# Designing a minibinder for Plasmodium alpha-tubulin N-acetyltransferase

The target is alpha-tubulin N-acetyltransferase from Plasmodium, possibly a single domain of the protein.

Target sequence: MKCVPSNKPPGEIKQLQIKKFTRDDLLFRRLENDVHKISHLSSKDQKLYGVLTSLVNIMDNDYKLYCLTHQNNLIGILKIGTKNLYLYDKKKLHYRSCTCVLDFYIMKDFQKRGLGIELFNCMLRDNTISPSNLCYDNPSYKMQNFLKKYFAPCNLIKQPNNFVTFDNYFV

The binder has 75 residues and starts as: MSENLKQPRKILADIFKLAVEMLEAGEEDPFTSDDLKDAYKVMRKHVKPKDKKEFDKLYKKYMKEFKKVEKKVKQ

Modelled complex:
Amino acid sequence: MKCVPSNKPPGEIKQLQIKKFTRDDLLFRRLENDVHKISHLSSKDQKLYGVLTSLVNIMDNDYKLYCLTHQNNLIGILKIGTKNLYLYDKKKLHYRSCTCVLDFYIMKDFQKRGLGIELFNCMLRDNTISPSNLCYDNPSYKMQNFLKKYFAPCNLIKQPNNFVTFDNYFV
Amino acid sequence: MSENLKQPRKILADIFKLAVEMLEAGEEDPFTSDDLKDAYKVMRKHVKPKDKKEFDKLYKKYMKEFKKVEKKVKQ
Repeated sequence: MKCVPSNKPPGEIKQLQIKKFTRDDLLFRRLENDVHKISHLSSKDQKLYGVLTSLVNIMDNDYKLYCLTHQNNLIGILKIGTKNLYLYDKKKLHYRSCTCVLDFYIMKDFQKRGLGIELFNCMLRDNTISPSNLCYDNPSYKMQNFLKKYFAPCNLIKQPNNFVTFDNYFV
Repeated sequence: MSENLKQPRKILADIFKLAVEMLEAGEEDPFTSDDLKDAYKVMRKHVKPKDKKEFDKLYKKYMKEFKKVEKKVKQ
């Protein structure tokens, strides 16, 4: 799937493309080094122990990886997948299959230009899903601020195992 | 990245800790014993058969502790 970002910074960002990759895509193997590099940058910027995204990770787990490229260079990733999670609805515990945001990163030089929301919206459209129907895996302060900025007035609530949902997940 | 599915013992401990904290803080709508029992039943379905005896032991221990706090707060 291919999405064209609608928001362009002044004069400098041309040939932006968003492509989805899954384990069934033969061309995905070409991106292994690029995915590895951006995943290390993401881990370093987020101060994580280890990386969240790799080719093996996607192959083993059937995740979707949305890749934002600029002039064929990988500058952003968004990974989603299905997980069975325990979630609270007030005082009631549920165990259910959930669509989860598992990794989301734009390279520093391309941040604060509206590219994150373009990538995120492409994922939402591709999956016909609302941001309030997603579970967010251990989102950084930057990610939480992003969600509040673009999808207010929703509140974020903590769920088990460092997942986060909007307060209207069960509505 | 945590794997919520693989840690029913951790979820059990966390919910009882939260329940006690809500009672001690005087929260308006705290967990009841029935809420905690229902949550335990949900988690128990996903505990491996070999681990169910120990899981039930933990539940009984946590519920006993919760009921002591509940009784103390109601006085």

The site comprises the target's strands and loop from Asn84 to Tyr95, together with Pro160 to Asn162. The starting binder, our first lead, meets it with two helices and their connecting loop. Every structure and change in binding described here is predicted, not measured.

## D35I and V42Y

Problem: What do D35I and V42Y, both in helix 2, do to the starting design?

Solution: The mutant ranks far worse and cannot be placed reliably on the target. In the current lead, binder Asp35 forms a salt bridge with target Lys91, which isoleucine cannot make. Binder Val42 only grazes target Tyr86, Leu93 and Tyr95, but tyrosine may be too bulky there.

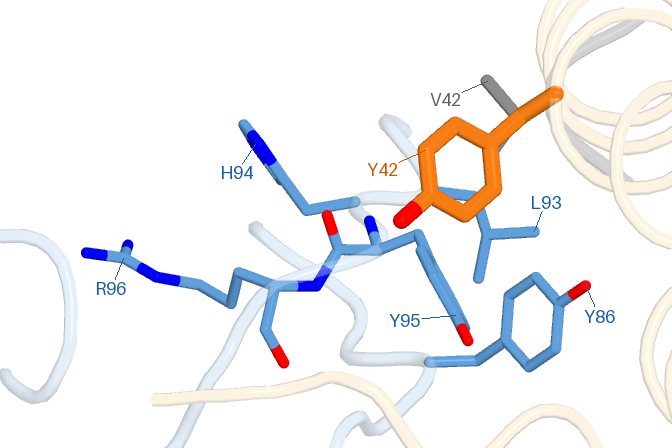
V42Y is overlaid on the earlier pose near target Tyr86, Leu93 and Tyr95, with the old side chain gray, the new one orange and target residues blue. The close-ups each come from a single predicted structure, whose polar contacts are dashed; only those that persist from model to model count as bonds in the text.

## K10F and H46Q

Problem: How does the binder fare with K10F in helix 1 and H46Q in helix 2?

Solution: It is predicted to bind better and becomes the current lead. Binder Gln46 lies against target Tyr86 and Tyr95, as histidine did. Binder Lys10 only brushed target Asn161, and Phe10 finds no stable partner. The pose shifts, letting binder Lys6 pack against Asn161 and form a backbone hydrogen bond with it. Neither substitution can be credited alone.

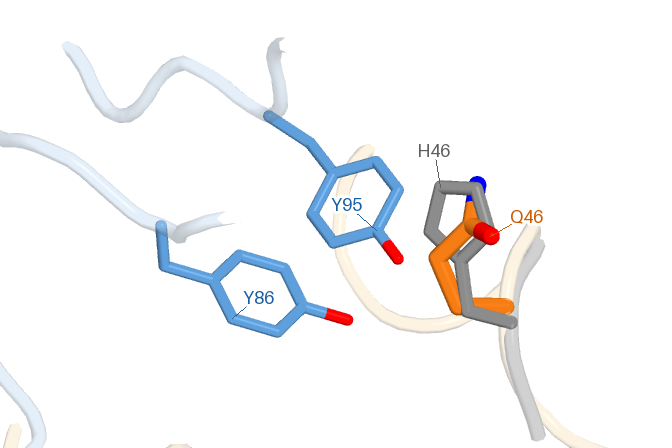
H46Q is shown beside target Tyr86 and Tyr95.

## E3I and L5N

Problem: What follows from E3I and L5N, early in helix 1?

Solution: The predicted effect is strongly negative. Binder Glu3 hydrogen-bonds to target Tyr63, whereas Ile3 has no lasting contact. Binder Leu5 packs against target Leu85 and Asn161. Asn5 still touches Leu85 and hydrogen-bonds to Asn161 and the target's Asn84 backbone, so new hydrogen bonds do not guarantee a gain.

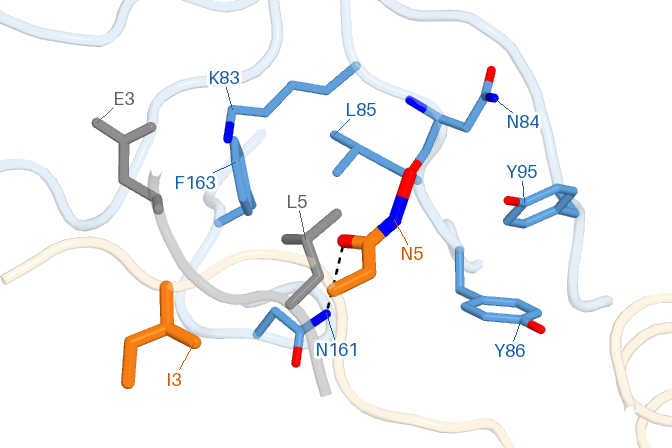
L5N and E3I are shown with target residues including Asn84, Leu85 and Asn161.

## E3P and F31D

Problem: What happens with E3P in helix 1 and F31D in the loop?

Solution: This mutant ranks much lower, with no dependable pose. Proline cannot reproduce binder Glu3's hydrogen bond to target Tyr63 and may disturb the helix. Binder Phe31 rests on target Tyr88 and Lys91, packing that a small, charged aspartate probably cannot supply.

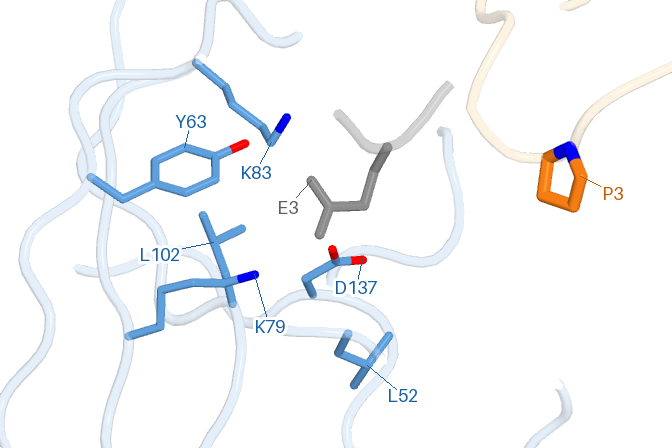
E3P is overlaid on the earlier pose near target Tyr63, Lys79 and Lys83.

## M1F and D29T

Problem: How do M1F at the N-terminus and D29T in the loop affect the ranking?

Solution: The mutant ranks far lower. Binder Met1 has no persistent contact in the current lead, while Phe1 lies against target Leu52, Val101 to Phe104 and Asp137, with backbone hydrogen bonds to target Gln46 and Asn138. Binder Thr29, however, loses aspartate's salt bridge and only skims target Lys91. That loss may outweigh the added contacts.

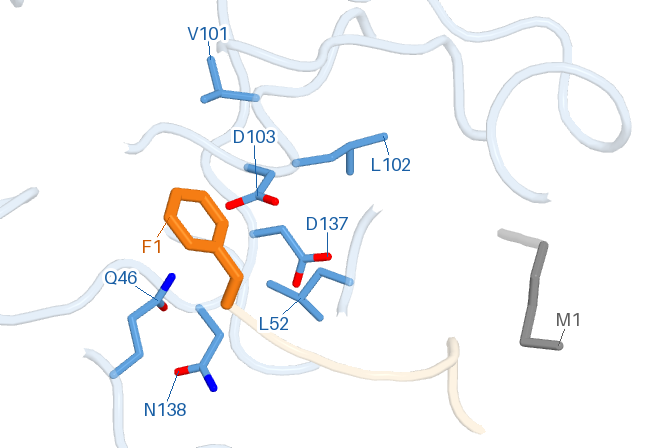
M1F is shown near target Leu52, Leu102 and Asp137, with the old binder overlaid on the new pose.

## E3A and L5M

Problem: What is the effect of E3A with L5M in helix 1?

Solution: The pair is predicted to be deleterious. Binder Ala3 gives up the hydrogen bond to target Tyr63. Binder Met5, still hydrophobic, keeps leucine's contact with target Leu85 but not with Asn161. Either loss could matter.

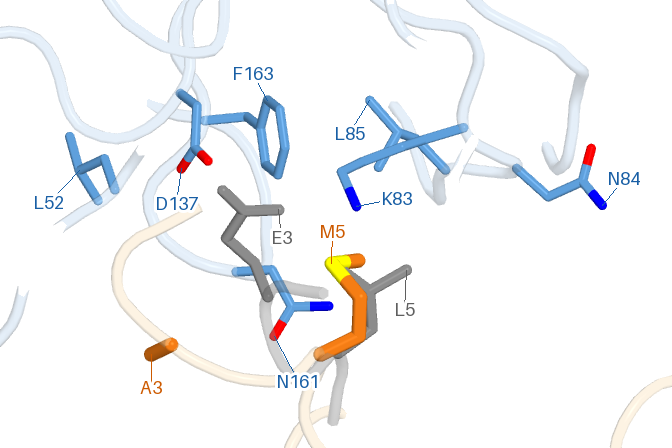
L5M and E3A are shown with target residues including Leu85 and Asn161.

## L5R and D35E

Problem: How do L5R in helix 1 and D35E in helix 2 compare with the current lead?

Solution: Together they are predicted to bind far worse. Binder Glu35 preserves the packing and salt bridge with target Lys91, but Arg5 abandons target Leu85 and Asn161. The pose moves, and binder Lys6 loses its hydrogen bond to Asn161. These losses suggest that helix 1 is the trouble.

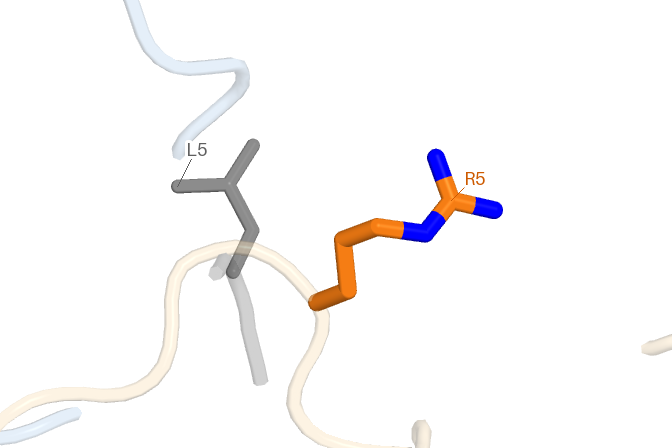
L5R is shown with the old binder overlaid on the new pose and no target residue near enough to draw.

## F31M and M43L

Problem: What comes of F31M in the loop and M43L in helix 2?

Solution: The predicted effect is roughly neutral, and the current lead stays. Binder Met31 keeps target Lys91 but loses Tyr88. Binder Leu43 covers target Tyr86 and Leu93 as methionine did, and binder Met1 picks up target Asn138. Both positions seem to tolerate another hydrophobic side chain.

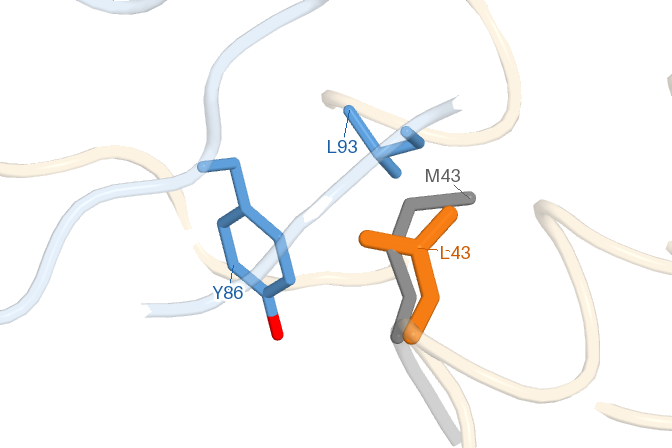
M43L is shown against target Tyr86 and Leu93.

## L5T and A39Y

Problem: What results from L5T in helix 1 and A39Y in helix 2?

Solution: The mutant ranks far worse, and its pose is uncertain. Binder Ala39 already sits against target Leu93, probably leaving little room for a ring. Threonine at binder position 5 also offers less nonpolar surface for target Leu85 than leucine does.

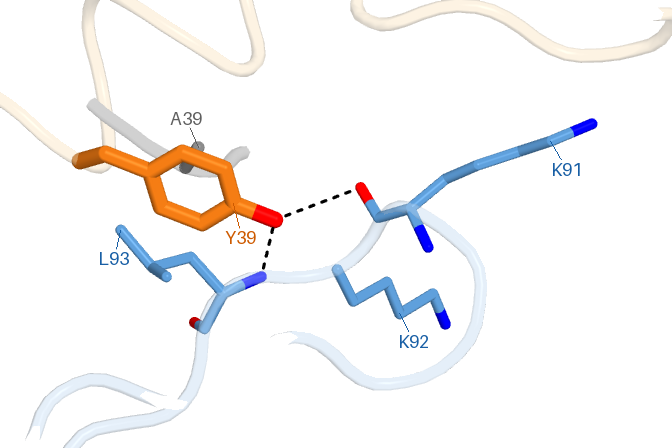
A39Y is shown near target Lys91, Lys92 and Leu93.

## P30K and Q46H

Problem: What do P30K in the loop and Q46H in helix 2 do?

Solution: The mutant is predicted to bind worse. Binder Pro30's backbone hydrogen bond to target Lys91 disappears, as does binder Asp29's salt bridge. Lys30 makes only slight contact, perhaps because like charges repel. The restored binder His46 touches target Tyr95 but loses Tyr86.

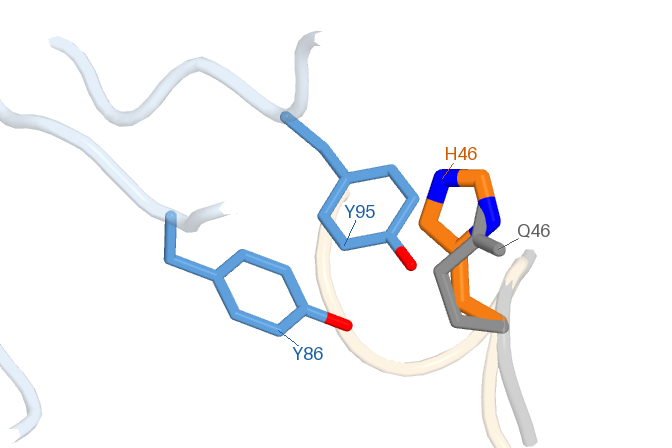
Q46H is shown beside target Tyr86 and Tyr95.

## L5Q and Q46M

Problem: Where does L5Q in helix 1, with Q46M in helix 2, leave the design?

Solution: The pair is predicted to be strongly deleterious. Binder Gln5 leaves target Leu85 and Asn161, and Met46 keeps target Tyr95 without Tyr86. In the shifted pose, binder Lys6 loses its hydrogen bond to Asn161. New contacts from binder Ile11 and Asp14 to Asn161, and from Ile15 to target Leu93, apparently do not compensate.

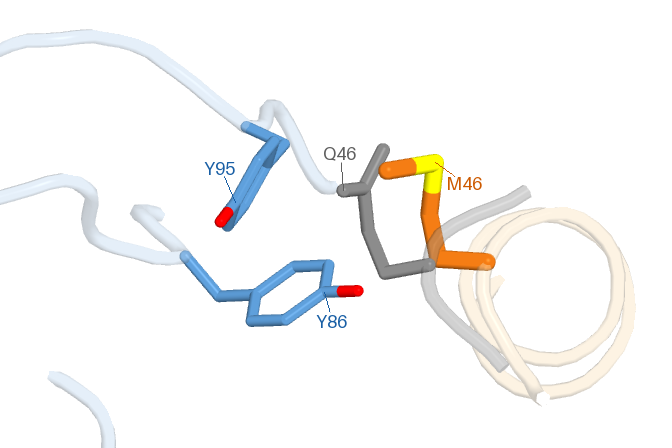
Q46M is shown beside target Tyr86 and Tyr95.

## D29Y and M43F

Problem: How do D29Y in the loop and M43F in helix 2 fare?

Solution: The mutant ranks much lower and yields no trustworthy pose. Tyrosine cannot replace binder Asp29's salt bridge to target Lys91. A rigid ring at binder position 43 may also crowd target Tyr86 and Leu93, where methionine and leucine both fit.

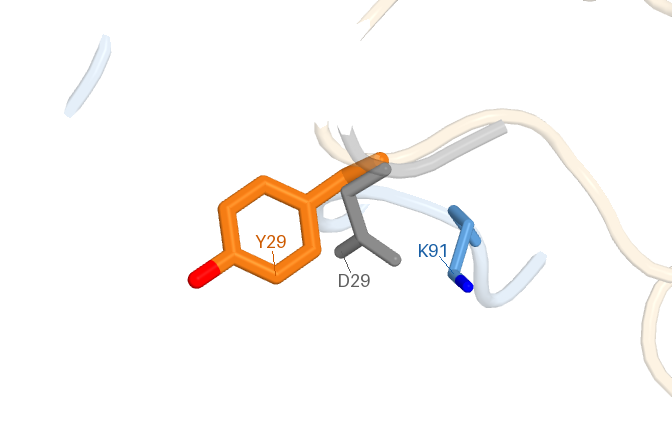
D29Y is overlaid on the earlier pose near target Lys91.

## P8A and I11V

Problem: What changes with P8A and I11V in helix 1?

Solution: The mutant ranks higher and becomes the current lead. Binder Ala8, like proline, only grazes target Tyr86, although alanine generally suits helices better. Binder Val11 keeps isoleucine's contact with Tyr86 and adds target Leu93 and Pro160, perhaps because a smaller side chain lets the helix settle differently.

The pose shifts: binder Gln7 meets Tyr86, Phe10 meets target Asn161, and Asp14 hydrogen-bonds to target Tyr88. Binder Leu5's packing and Lys6's hydrogen bond vanish, so this arrangement does not need them.

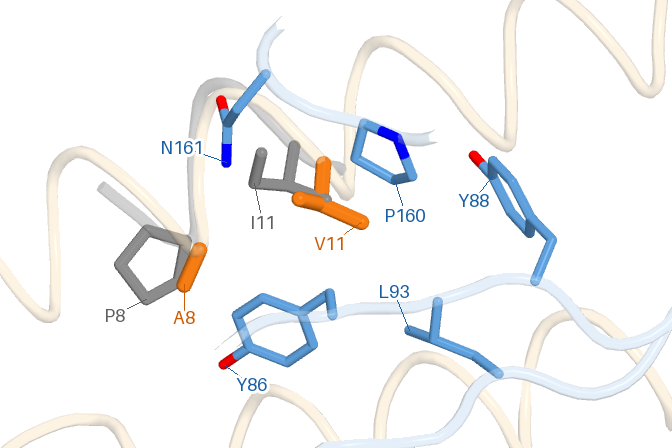
I11V and P8A are shown with target residues including Tyr86, Leu93 and Pro160.

## D14N and D35Y

Problem: What is the effect of D14N in helix 1 with D35Y in helix 2?

Solution: The pair is predicted to be beneficial, and both substitutions carry forward. Binder Asn14 trades the hydrogen bond to target Tyr88 for packing against target Pro160 and a hydrogen bond to its backbone; unlike aspartate, it can donate to a carbonyl. Binder Tyr35 packs along target Lys91 and Lys92 and hydrogen-bonds to the backbone of Asp89 and Lys92.

Binder Leu18 and Phe31 now cover Tyr88, and Phe10 reaches target Asn162. These gains seem to outweigh losing Val11's contact with target Leu93 and the salt bridges from binder Asp29 and Asp35 to Lys91.

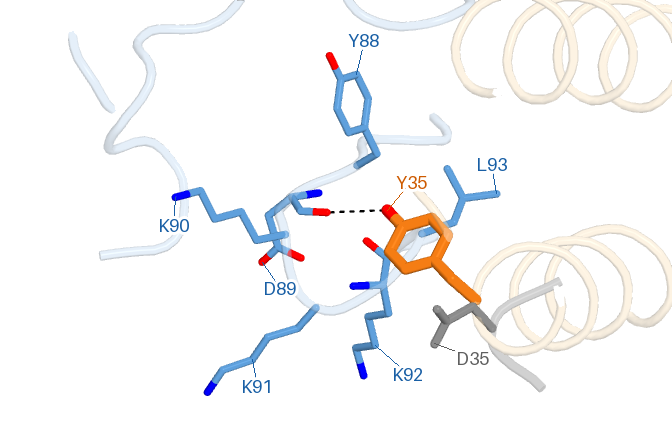
D35Y is shown beside target Asp89, Lys91 and Lys92.

## Y35I and Q46L

Problem: What follows from Y35I and Q46L in helix 2?

Solution: Predicted binding is far worse. Binder Ile35 retains only target Lys91 and has no hydroxyl for the backbone hydrogen bonds, a plausible cause. Binder Leu46 still touches target Tyr86 and Tyr95. Binder Leu18 loses target Tyr88 and Val42 loses Tyr86, while Gln7 gains contacts with target Leu85, Tyr86 and Asn161.

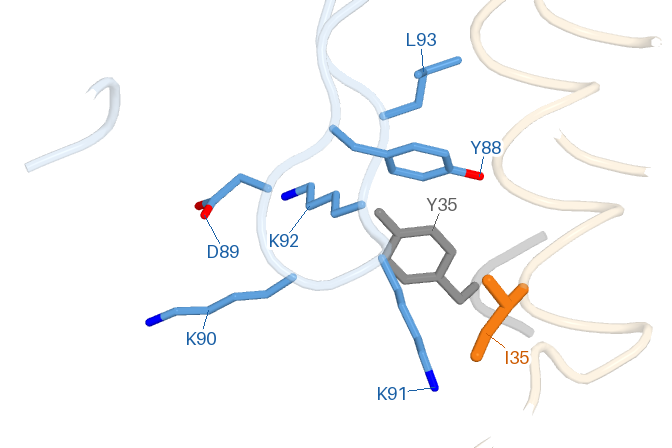
Y35I is shown beside target Asp89, Lys91 and Lys92.

## What the target wants from a binder

The best design carries P8A, K10F, I11V, D14N, D35Y and H46Q. It ranks far better than the start, with a confidently modelled interface.

Final sequence: MSENLKQARFVLANIFKLAVEMLEAGEEDPFTSDYLKDAYKVMRKQVKPKDKKEFDKLYKKYMKEFKKVEKKVKQ

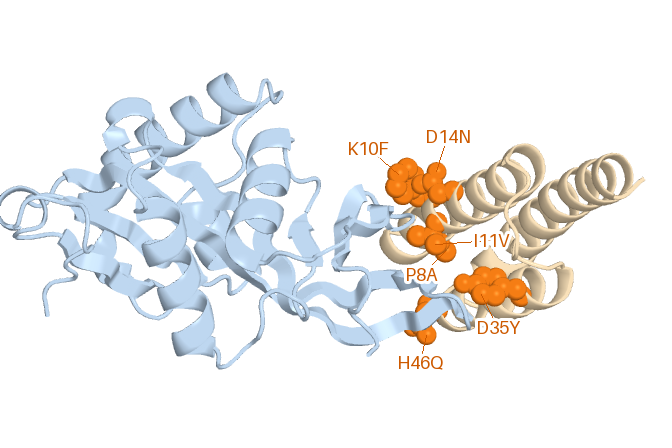
The final complex shows the target in pale blue, the binder in pale orange and side chains that differ from the start as orange spheres.

The predictions favor covering the target's exposed tyrosines and Leu93, though paired substitutions leave individual contributions uncertain. Binder Gln7, Val11, Val42, Met43 and Gln46 surround target Tyr86, with Gln46 also reaching Tyr95. Hydrophobic binder Ile15, Leu18 and Phe31 cover target Tyr88. Against target Leu93, a small residue is favored at binder position 39, and methionine or leucine at 43.

At the edges, the favored side chains combine packing with hydrogen bonds to the target's backbone: binder Tyr35 at target Asp89 and Lys92, and binder Asn14 at target Pro160. Binder Phe10 adds packing against target Asn161 and Asn162.

The predictions argue against aromatic rings at binder positions 39, 42 and 43, isoleucine at 35, aspartate at 31, lysine at 30, and replacing Gln46. Mutants altering binder Glu3, Leu5 or Asp29 also ranked lower in earlier leads, although none of these residues holds the final interface.